Student: A phenylalanine stands out among the strands of this site on ribosomal protein bL17, from the Wolbachia of Brugia malayi.

The target is: MKHKIKKRKLSRCTEHRLSMLKNLSISLINHEQIITTLPKAKELRPYVEKFITIAKNKNTLHGRRLLLSRLHNNKLVVDKLLNVLASRYQGCKGGYSRVMKFSTRKGDCASMAVIELVNRDVTAKGKVCDKNKEKNEVATKS

The starting antibody Fv is: VH: QVQLVQSGAEVKKPGASVKVSCKAFGYTFTYHAIHWVRQAPGQGLEWVGWIFPEYGITNYAQKFQGRVTMTRDTSISTAYMELSRLRSDDTAVYYCARAAGYFTIFDIWGQGTMVTVSS VL: DIQMTQSPSSVSASVGDRVTIACRASESISNYLNWYQQRPGKAPQLLIYAASRLASGVPSRFSGSGSGTDFTLTINSLQPEDFATYYCQQDRQFSLTFGGGTKLEIK

Computed backbone of the complex, before any changes:
């Protein structure tokens, strides 16, 4: 009983956190600028930058398969990573995203942040999302 | 045609409040933050704050904290800025501006609303 | 708050001239700098974002450069419609802040 509860609790916490980070990464790659809580933004930065690093260094069939396996098999996001973002950041060694913190009008109730890709495409809104909405909403369902 | 249309000029006495409206056309209102920027006569631009219409999230410049309230009505694609306890140095043209993408870079501006505060 | 300082405060030039406007940030803002053009009696318009990227519809005679704390706007072959006030603005952190403006007068 205790081992089951402990194991299930740990596994569900890890699964929820990874699923949240994957969903946030997909959203950030698609829109290139999103809003979330400051703790989530700080955790998301290194996570999403790993995908950009993979896309830069392994722009191959093997790299594509790796990205697909880690991003809910989201083909449009993986294609954007390989065909757009890898090229955009080719001369950079990290620092592909930034975080702008702010407080809500209620002061310190919740620390919020805008997180965005450096040198973002300001026209990215809606170009990929309209066709990906179904996939992003149910990325774990397929 | 993407545009922002603001309410007309206002004349107010010190201590009063003013509420300026900004109606959006030609794009999905909830996808773009609306920023408010003012310009006193003969002066430069000053950022007042922003609202993200989807969630009603706001952030104000410290100078205006406690005197400004930004709201929106998504059913009519309209953002509002209310400034209270007006002073003569609040006399300015007030602009609304749309953030490109979602939150920053002001790619579409309203025509401006002159607010005059005089005794 | 990040202070933005523009120089010169005004400049007079002739059509066809090359004009350079400077903007300095009080701390590093990387390339998070935008330029706006405001013609007399009009609302500002986006000219350049991310220090060097031209906004849609902006003529190629406009260019921006710089990173960190020092930025420039350059207008090659000045045209009559370029008579305006130019503002730099940082979007590195909230609160967003503008430079004091540079008024360009055409002789």
């Amino acid at each position: 009983m205790k081992h089951k509860i402990k194991k299930r609790k740990l596994s569900r916490c890890t699964e929820h956190r990874l699923s949240m980070l994957k969903n946030l990464s997909i959203s950030l790659i698609n829109h290139e600028q999103i809003i979330t809580t400051l703790p989530k933004a700080k955790e998301l930065r290194p996570y999403v930058e790993k995908f950009i690093t993979i896309a830069k260094n392994k722009n191959t069939l093997h790299g594509r398969r790796l990205l697909l396996s880690r991003l809910h098999n989201n083909k449009l996001v993986v294609d954007k990573l390989l065909n757009v973002l890898a090229s955009r950041y080719q001369g950079c060694k990290g620092g592909y995203s930034r975080v702008m913190k702010f407080s809500t009008r209620k002061g310190d109730c919740a620390s919020m942040a805008v997180i965005e890709l450096v040198n973002r495409d300001v026209t990215a809104k809606g170009k990929v999302c309209d066709k990906n909405k179904e996939k992003n909403e149910v990325a774990t369902k397929s | 045609q993407v545009q922002l249309v603001q309410s007309g000029a206002e004349v107010k006495k010190p201590g009063a409040s003013v509420k300026v409206s900004c109606k959006a056309f030609g794009y999905t209102f909830t996808y773009h933050a609306i920023h408010w920027v003012r310009q006193a006569p003969g002066q430069g631009l000053e950022w007042v704050g922003w609202i993200f219409p989807e969630y009603g999230i706001t952030n104000y410049a410290q100078k205006f904290q406690g005197r400004v309230t930004m709201t929106r009505d998504t059913s009519i694609s309209t953002a509002y800025m209310e400034l209270s306890r007006l002073r003569s140095d609040d006399t300015a043209v007030y602009y609304c501006a749309r953030a490109a993408g979602y939150f920053t870079i002001f790619d579409i501006w309203g025509q401006g609303t002159m607010v005059t505060v005089s005794s | 708050d990040i202070q933005m300082t523009q120089s010169p405060s005004s400049v007079s030039a002739s059509v066809g001239d090359r004009v350079t406007i400077a903007c300095r940030a009080s701390e590093s803002i990387s390339n998070y700098l935008n330029w706006y053009q405001q013609r007399p009696g009009k609302a500002p318009q986006l000219l350049i974002y991310a220090a060097s990227r031209l906004a849609s519809g902006v003529p190629s005679r406009f260019s921006g450069s710089g990173s960190g704390t020092d930025f420039t706007l350059t207008i090659n072959s000045l045209q009559p419609e370029d008579f305006a006030t130019y503002y730099c603005q940082q979007d590195r952190q909230f609160s967003l802040t503008f430079g004091g403006g540079t008024k360009l007068e055409i002789k």

How do they meet?

Tutor: That phenylalanine, target F102, lies against heavy W50, I57 and N59 and light F94, numbering sequentially along each chain. All structures and binding effects here are computed, not measured.

Student: What does heavy N59D/A100V with light R53D do?

Tutor: It ranks worse than the start. The pose shifts, and light D53 loses arginine's hydrogen bonds to the backbone of target N119 and R120. That is a plausible cost, though no substitution is isolated.

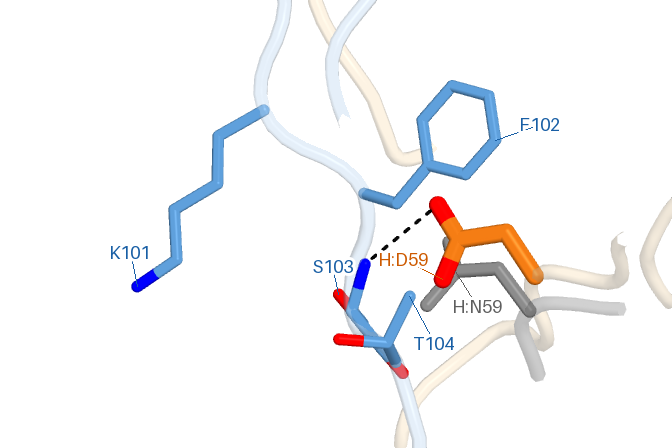
Heavy N59D near target F102 and S103, with the old side chain gray, the new orange and target residues blue. These views use one predicted model apiece and draw its polar contacts as dashes; the text follows the consensus of the predictions, so the two can differ.

Student: And heavy F103R with light N31H/R92P?

Tutor: That ranks far worse, with no reliable pose. Arginine may suit target I35 and V114 poorly, and proline may distort the backbone that bonds to target R98.

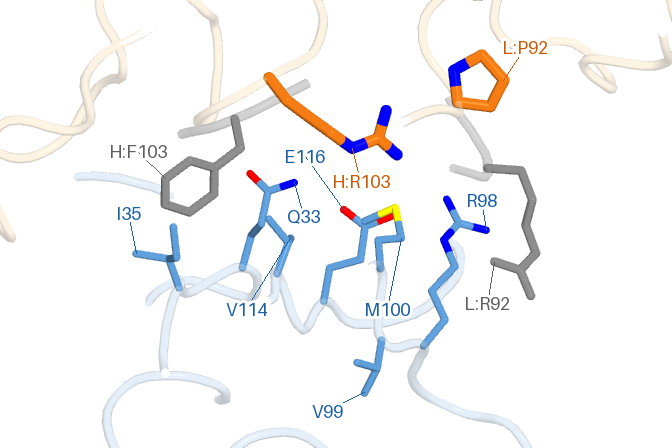
Heavy F103R and light R92P with target I35, R98 and V114.

Student: Light Y32I alone?

Tutor: It is expected to reduce affinity. Isoleucine still touches target R98, but light D91 and R92 lose their backbone hydrogen bonds to it, suggesting that the ring positions this arginine.

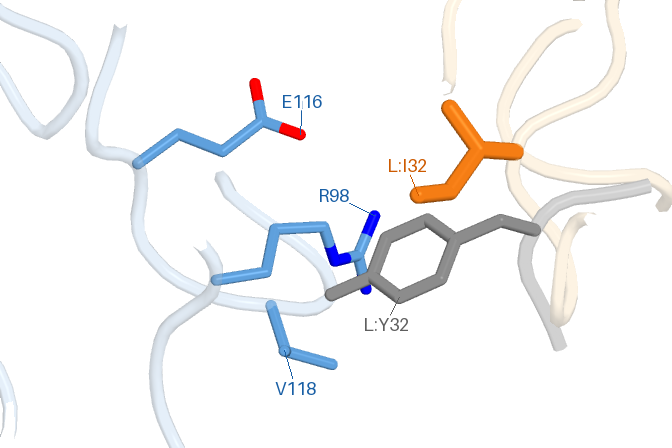
Light Y32I beside target R98.

Student: What about light F94L?

Tutor: It ranks better and becomes the running best. Leucine gives up steady contact with target M100 and F102, and the pose shifts: heavy F52 reaches target F102, and heavy Y55 reaches target I35 and M112. The benefit may come from this resettling.

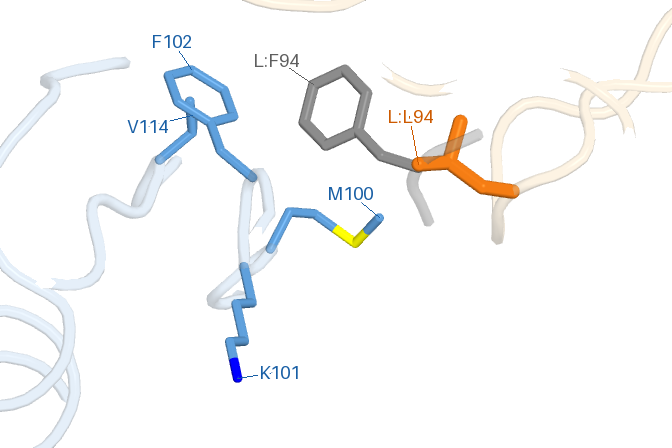
Light F94L near target M100 and F102.

Student: How does heavy F52V fare on that background?

Tutor: It ranks worse. Valine keeps contact with target I35 but loses F102, apparently too short to span both.

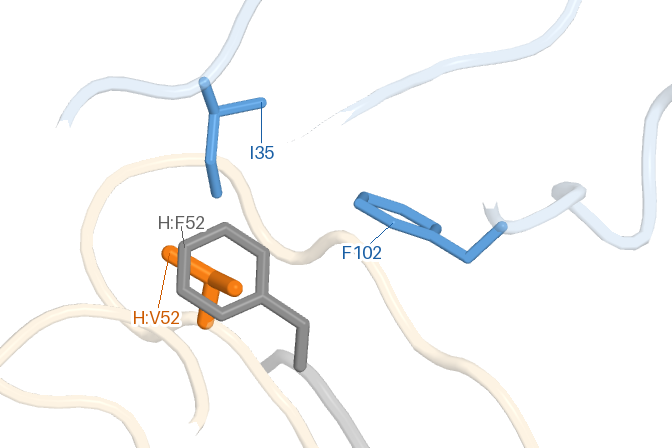
Heavy F52V with target I35 and F102.

Student: Light R53N?

Tutor: Affinity is expected to fall. Asparagine keeps a hydrogen bond to target N119, but loses arginine's bonds to the backbone of N119 and R120. Reach probably matters along this loop.

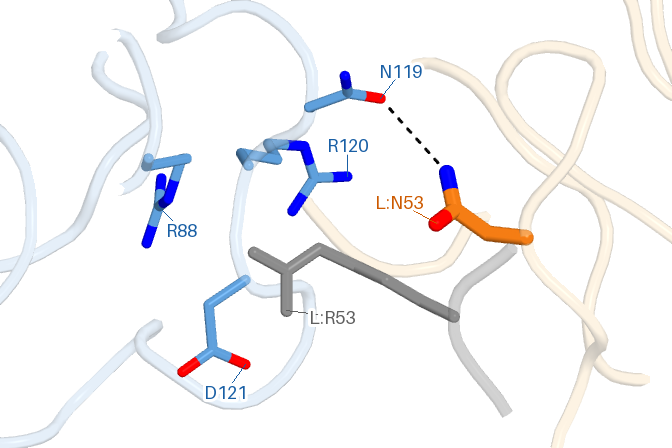
Light R53N beside target N119, R120 and D121.

Student: What happens with heavy H32Y/Y55L/F103I?

Tutor: The variant ranks far worse. It removes rings that rest on target I35, M112 and M100, but its placement is too uncertain to reveal a cause.

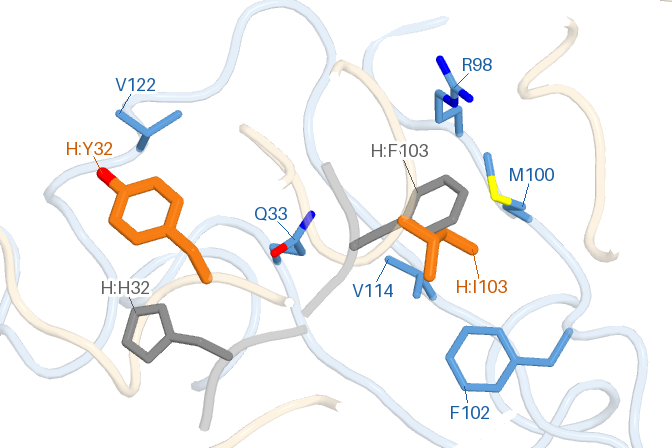
Heavy F103I and H32Y with target Q33, M100 and V122.

Student: And heavy W50L?

Tutor: This is expected to reduce affinity greatly. Leucine still meets target F102, yet contacts elsewhere with target M112, N119 and V122 are lost. Tryptophan's broad ring may set how the whole antibody sits.

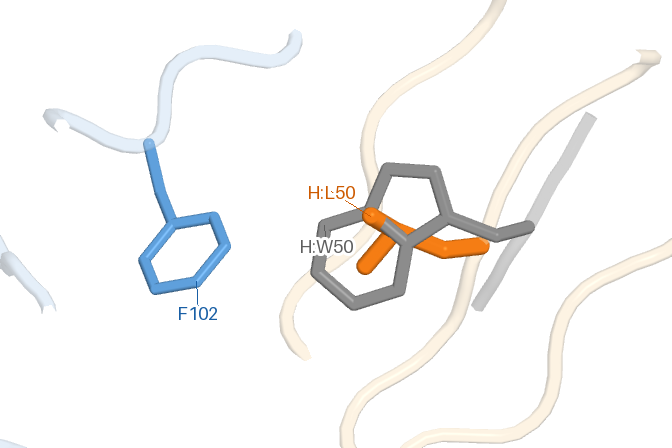
Heavy W50L against target F102.

Student: Heavy W50M/Y55N with light Y32L?

Tutor: Again the ranking is far worse. In a shifted pose, heavy M50 still meets target F102, heavy N55 only grazes target I35, and light L32 lacks tyrosine's hydrogen bond to target R98. Any of the lost rings could matter.

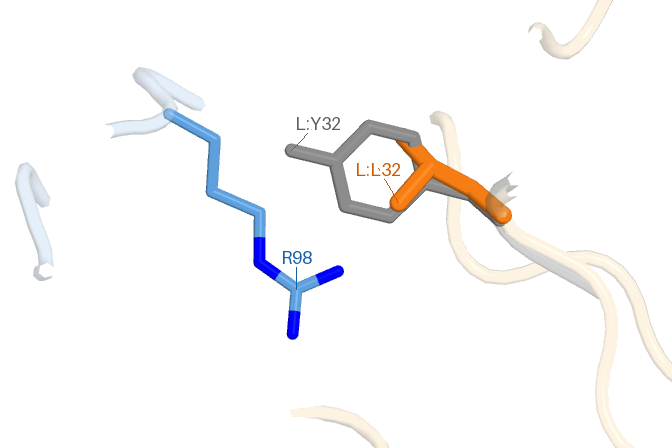
Light Y32L beside target R98, with the old binder overlaid on the new pose.

Student: How about heavy Y31D/F52V/F103I?

Tutor: It ranks worse. Heavy D31 gains a salt bridge to target K125, and heavy I103 settles against target Q33, I35 and V114. But heavy V52 hardly reaches the target and contacts elsewhere go as the pose moves, perhaps outweighing those gains.

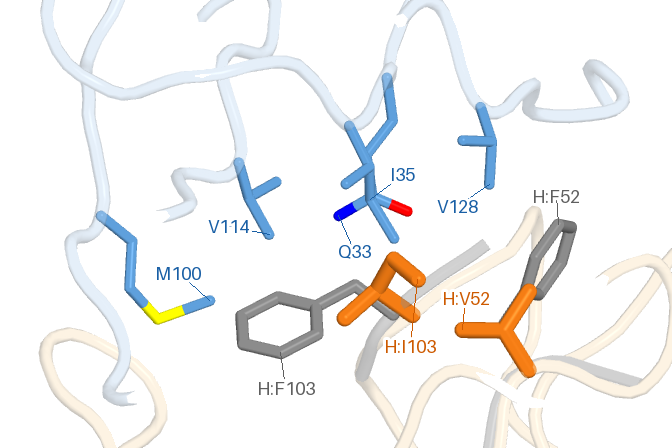
Heavy F103I and F52V near target Q33, I35 and V114, with the old binder overlaid on the new pose.

Student: Heavy F52W with light Y32E/D91E?

Tutor: Much weaker binding is predicted, and no dependable pose emerges. Glutamates might seem natural partners for target R98, but one replaces the ring lying against it, which may be costly.

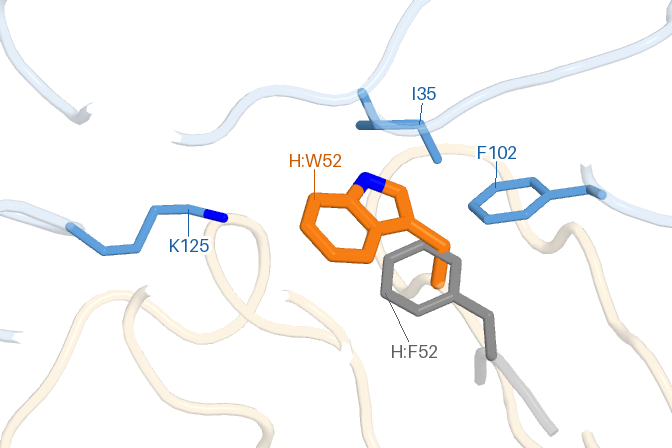
Heavy F52W with target I35, F102 and K125.

Student: What does heavy A100R/F103I/T104S give?

Tutor: A worse ranking. Heavy R100 merely keeps alanine's contacts with target R120 and V122, heavy I103 adds target V114, and heavy S104 makes no lasting contact. The pose shifts, parting heavy F52 from target F102 and heavy Y55 from target M112, which may explain the decline.

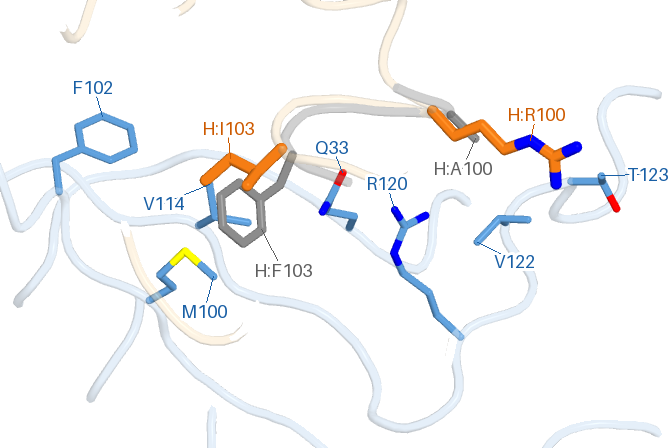
Heavy A100R and F103I near target M100, V114 and V122.

Student: And light Y32E/R53K/R92S?

Tutor: It ranks far worse. Partners of both target R98 and the N119 loop change together, and without a trustworthy pose their effects remain unclear.

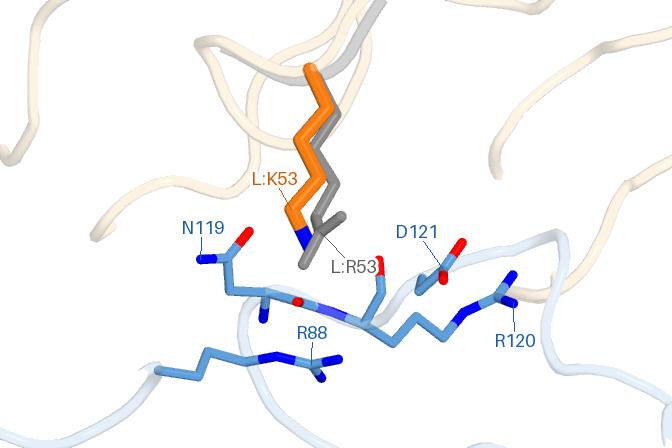
Light R53K near target N119 and R120, with the variant overlaid on the earlier pose.

Student: Heavy N59S with light Y32F/R92W?

Tutor: This is expected to enhance affinity, and all three join light F94L in the running best. Light F32 loses the hydrogen bond to target R98 but still lies against it and adds target V118. Light W92 keeps its backbone bond to R98 while removing a nearby positive charge, plausibly easing repulsion. Heavy S59 has no stable contact, and credit cannot be divided.

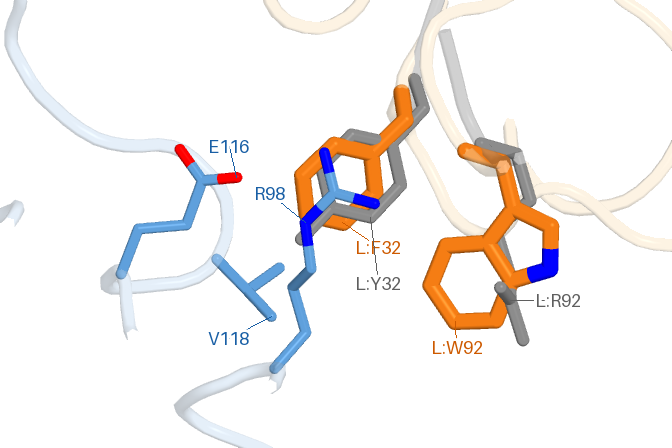
Light Y32F and R92W around target R98, E116 and V118.

Student: What about heavy F52V/A100L/F103I from there?

Tutor: It ranks better and is carried forward. Heavy I103 trades target M100 for Q33, I35 and V114, its backbone bonding to Q33. Heavy V52 and L100 keep their predecessors' contacts, while a shift brings heavy W50 onto target M100 and V114. Valine may cost less now because heavy F52 already lacks contact with target F102 in this background.

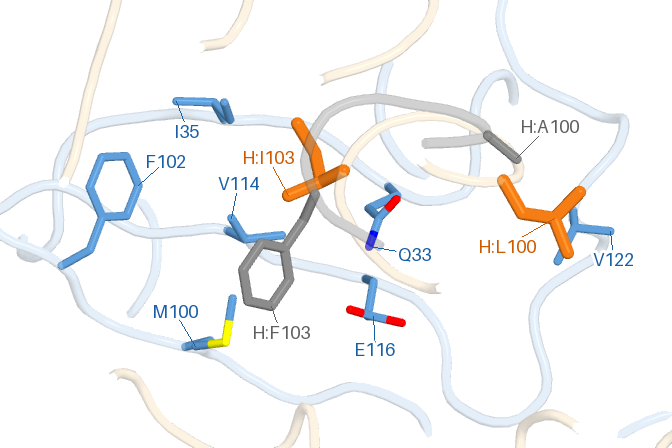
Heavy F103I and A100L with target Q33, I35, V114 and V122.

Student: Heavy S59N/I103L with light F32Y?

Tutor: That ranks worse. Heavy L103 keeps the same partners and light Y32 gains a hydrogen bond to target E116, but heavy N59 loses serine's bond to the backbone of target S103. Heavy W50 also slips off target M100 and V114, so the overall fit may suffer.

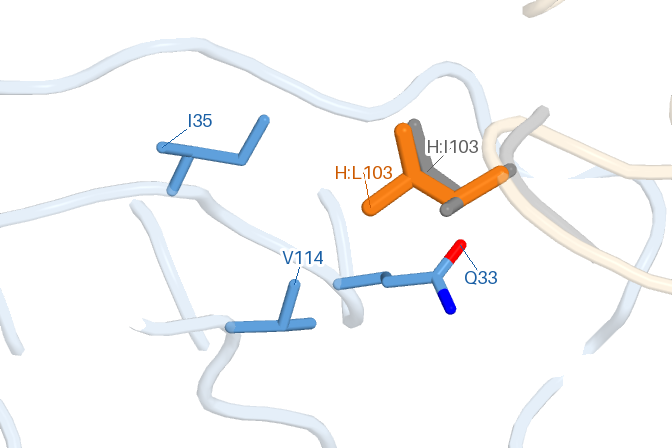
Heavy I103L near target Q33, I35 and V114, with the old binder overlaid on the new pose.

Student: Which design is best overall?

Tutor: The one with heavy F52V/N59S/A100L/F103I and light Y32F/R92W/F94L, which ranks far better than the start and has a confidently predicted interface.

Its sequence is: VH: QVQLVQSGAEVKKPGASVKVSCKAFGYTFTYHAIHWVRQAPGQGLEWVGWIVPEYGITSYAQKFQGRVTMTRDTSISTAYMELSRLRSDDTAVYYCARALGYITIFDIWGQGTMVTVSS VL: DIQMTQSPSSVSASVGDRVTIACRASESISNFLNWYQQRPGKAPQLLIYAASRLASGVPSRFSGSGSGTDFTLTINSLQPEDFATYYCQQDWQLSLTFGGGTKLEIK

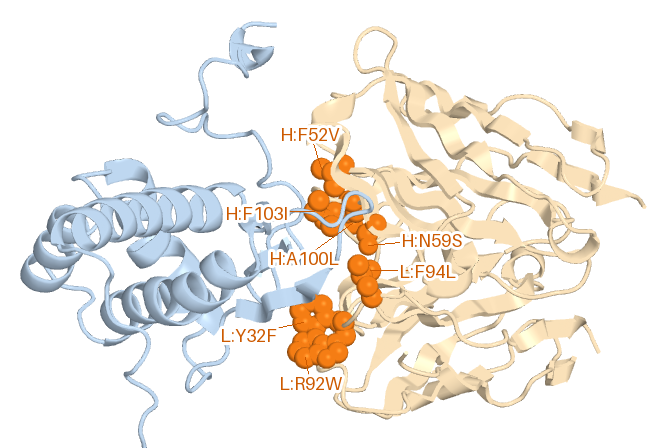
The final complex, with the target pale blue, the binder pale orange and side chains that differ from the start as orange spheres.

Student: So what does this target want from a binder?

Tutor: The predictions favor hydrophobic cover for its strands: tryptophan at heavy 50 over target M100, F102 and V114, with leucine rather than phenylalanine at light 94. Isoleucine at heavy 103 fits against target I35 and V114, though it accompanies an improvement in only one combination.

Around target R98, they favor an aromatic ring at light 32 and backbone hydrogen bonds from light 91 and 92, possibly helped by an uncharged side chain at 92. Arginine at light 53 suits the backbone of target N119 and R120.

They argue against shrinking heavy W50, shortening light R53 or putting an aliphatic residue at light 32. Less certainly, they also disfavor glutamate at light 32 and arginine at heavy 103. A new salt bridge or hydrogen bond does not ensure a better ranking when packing elsewhere is lost.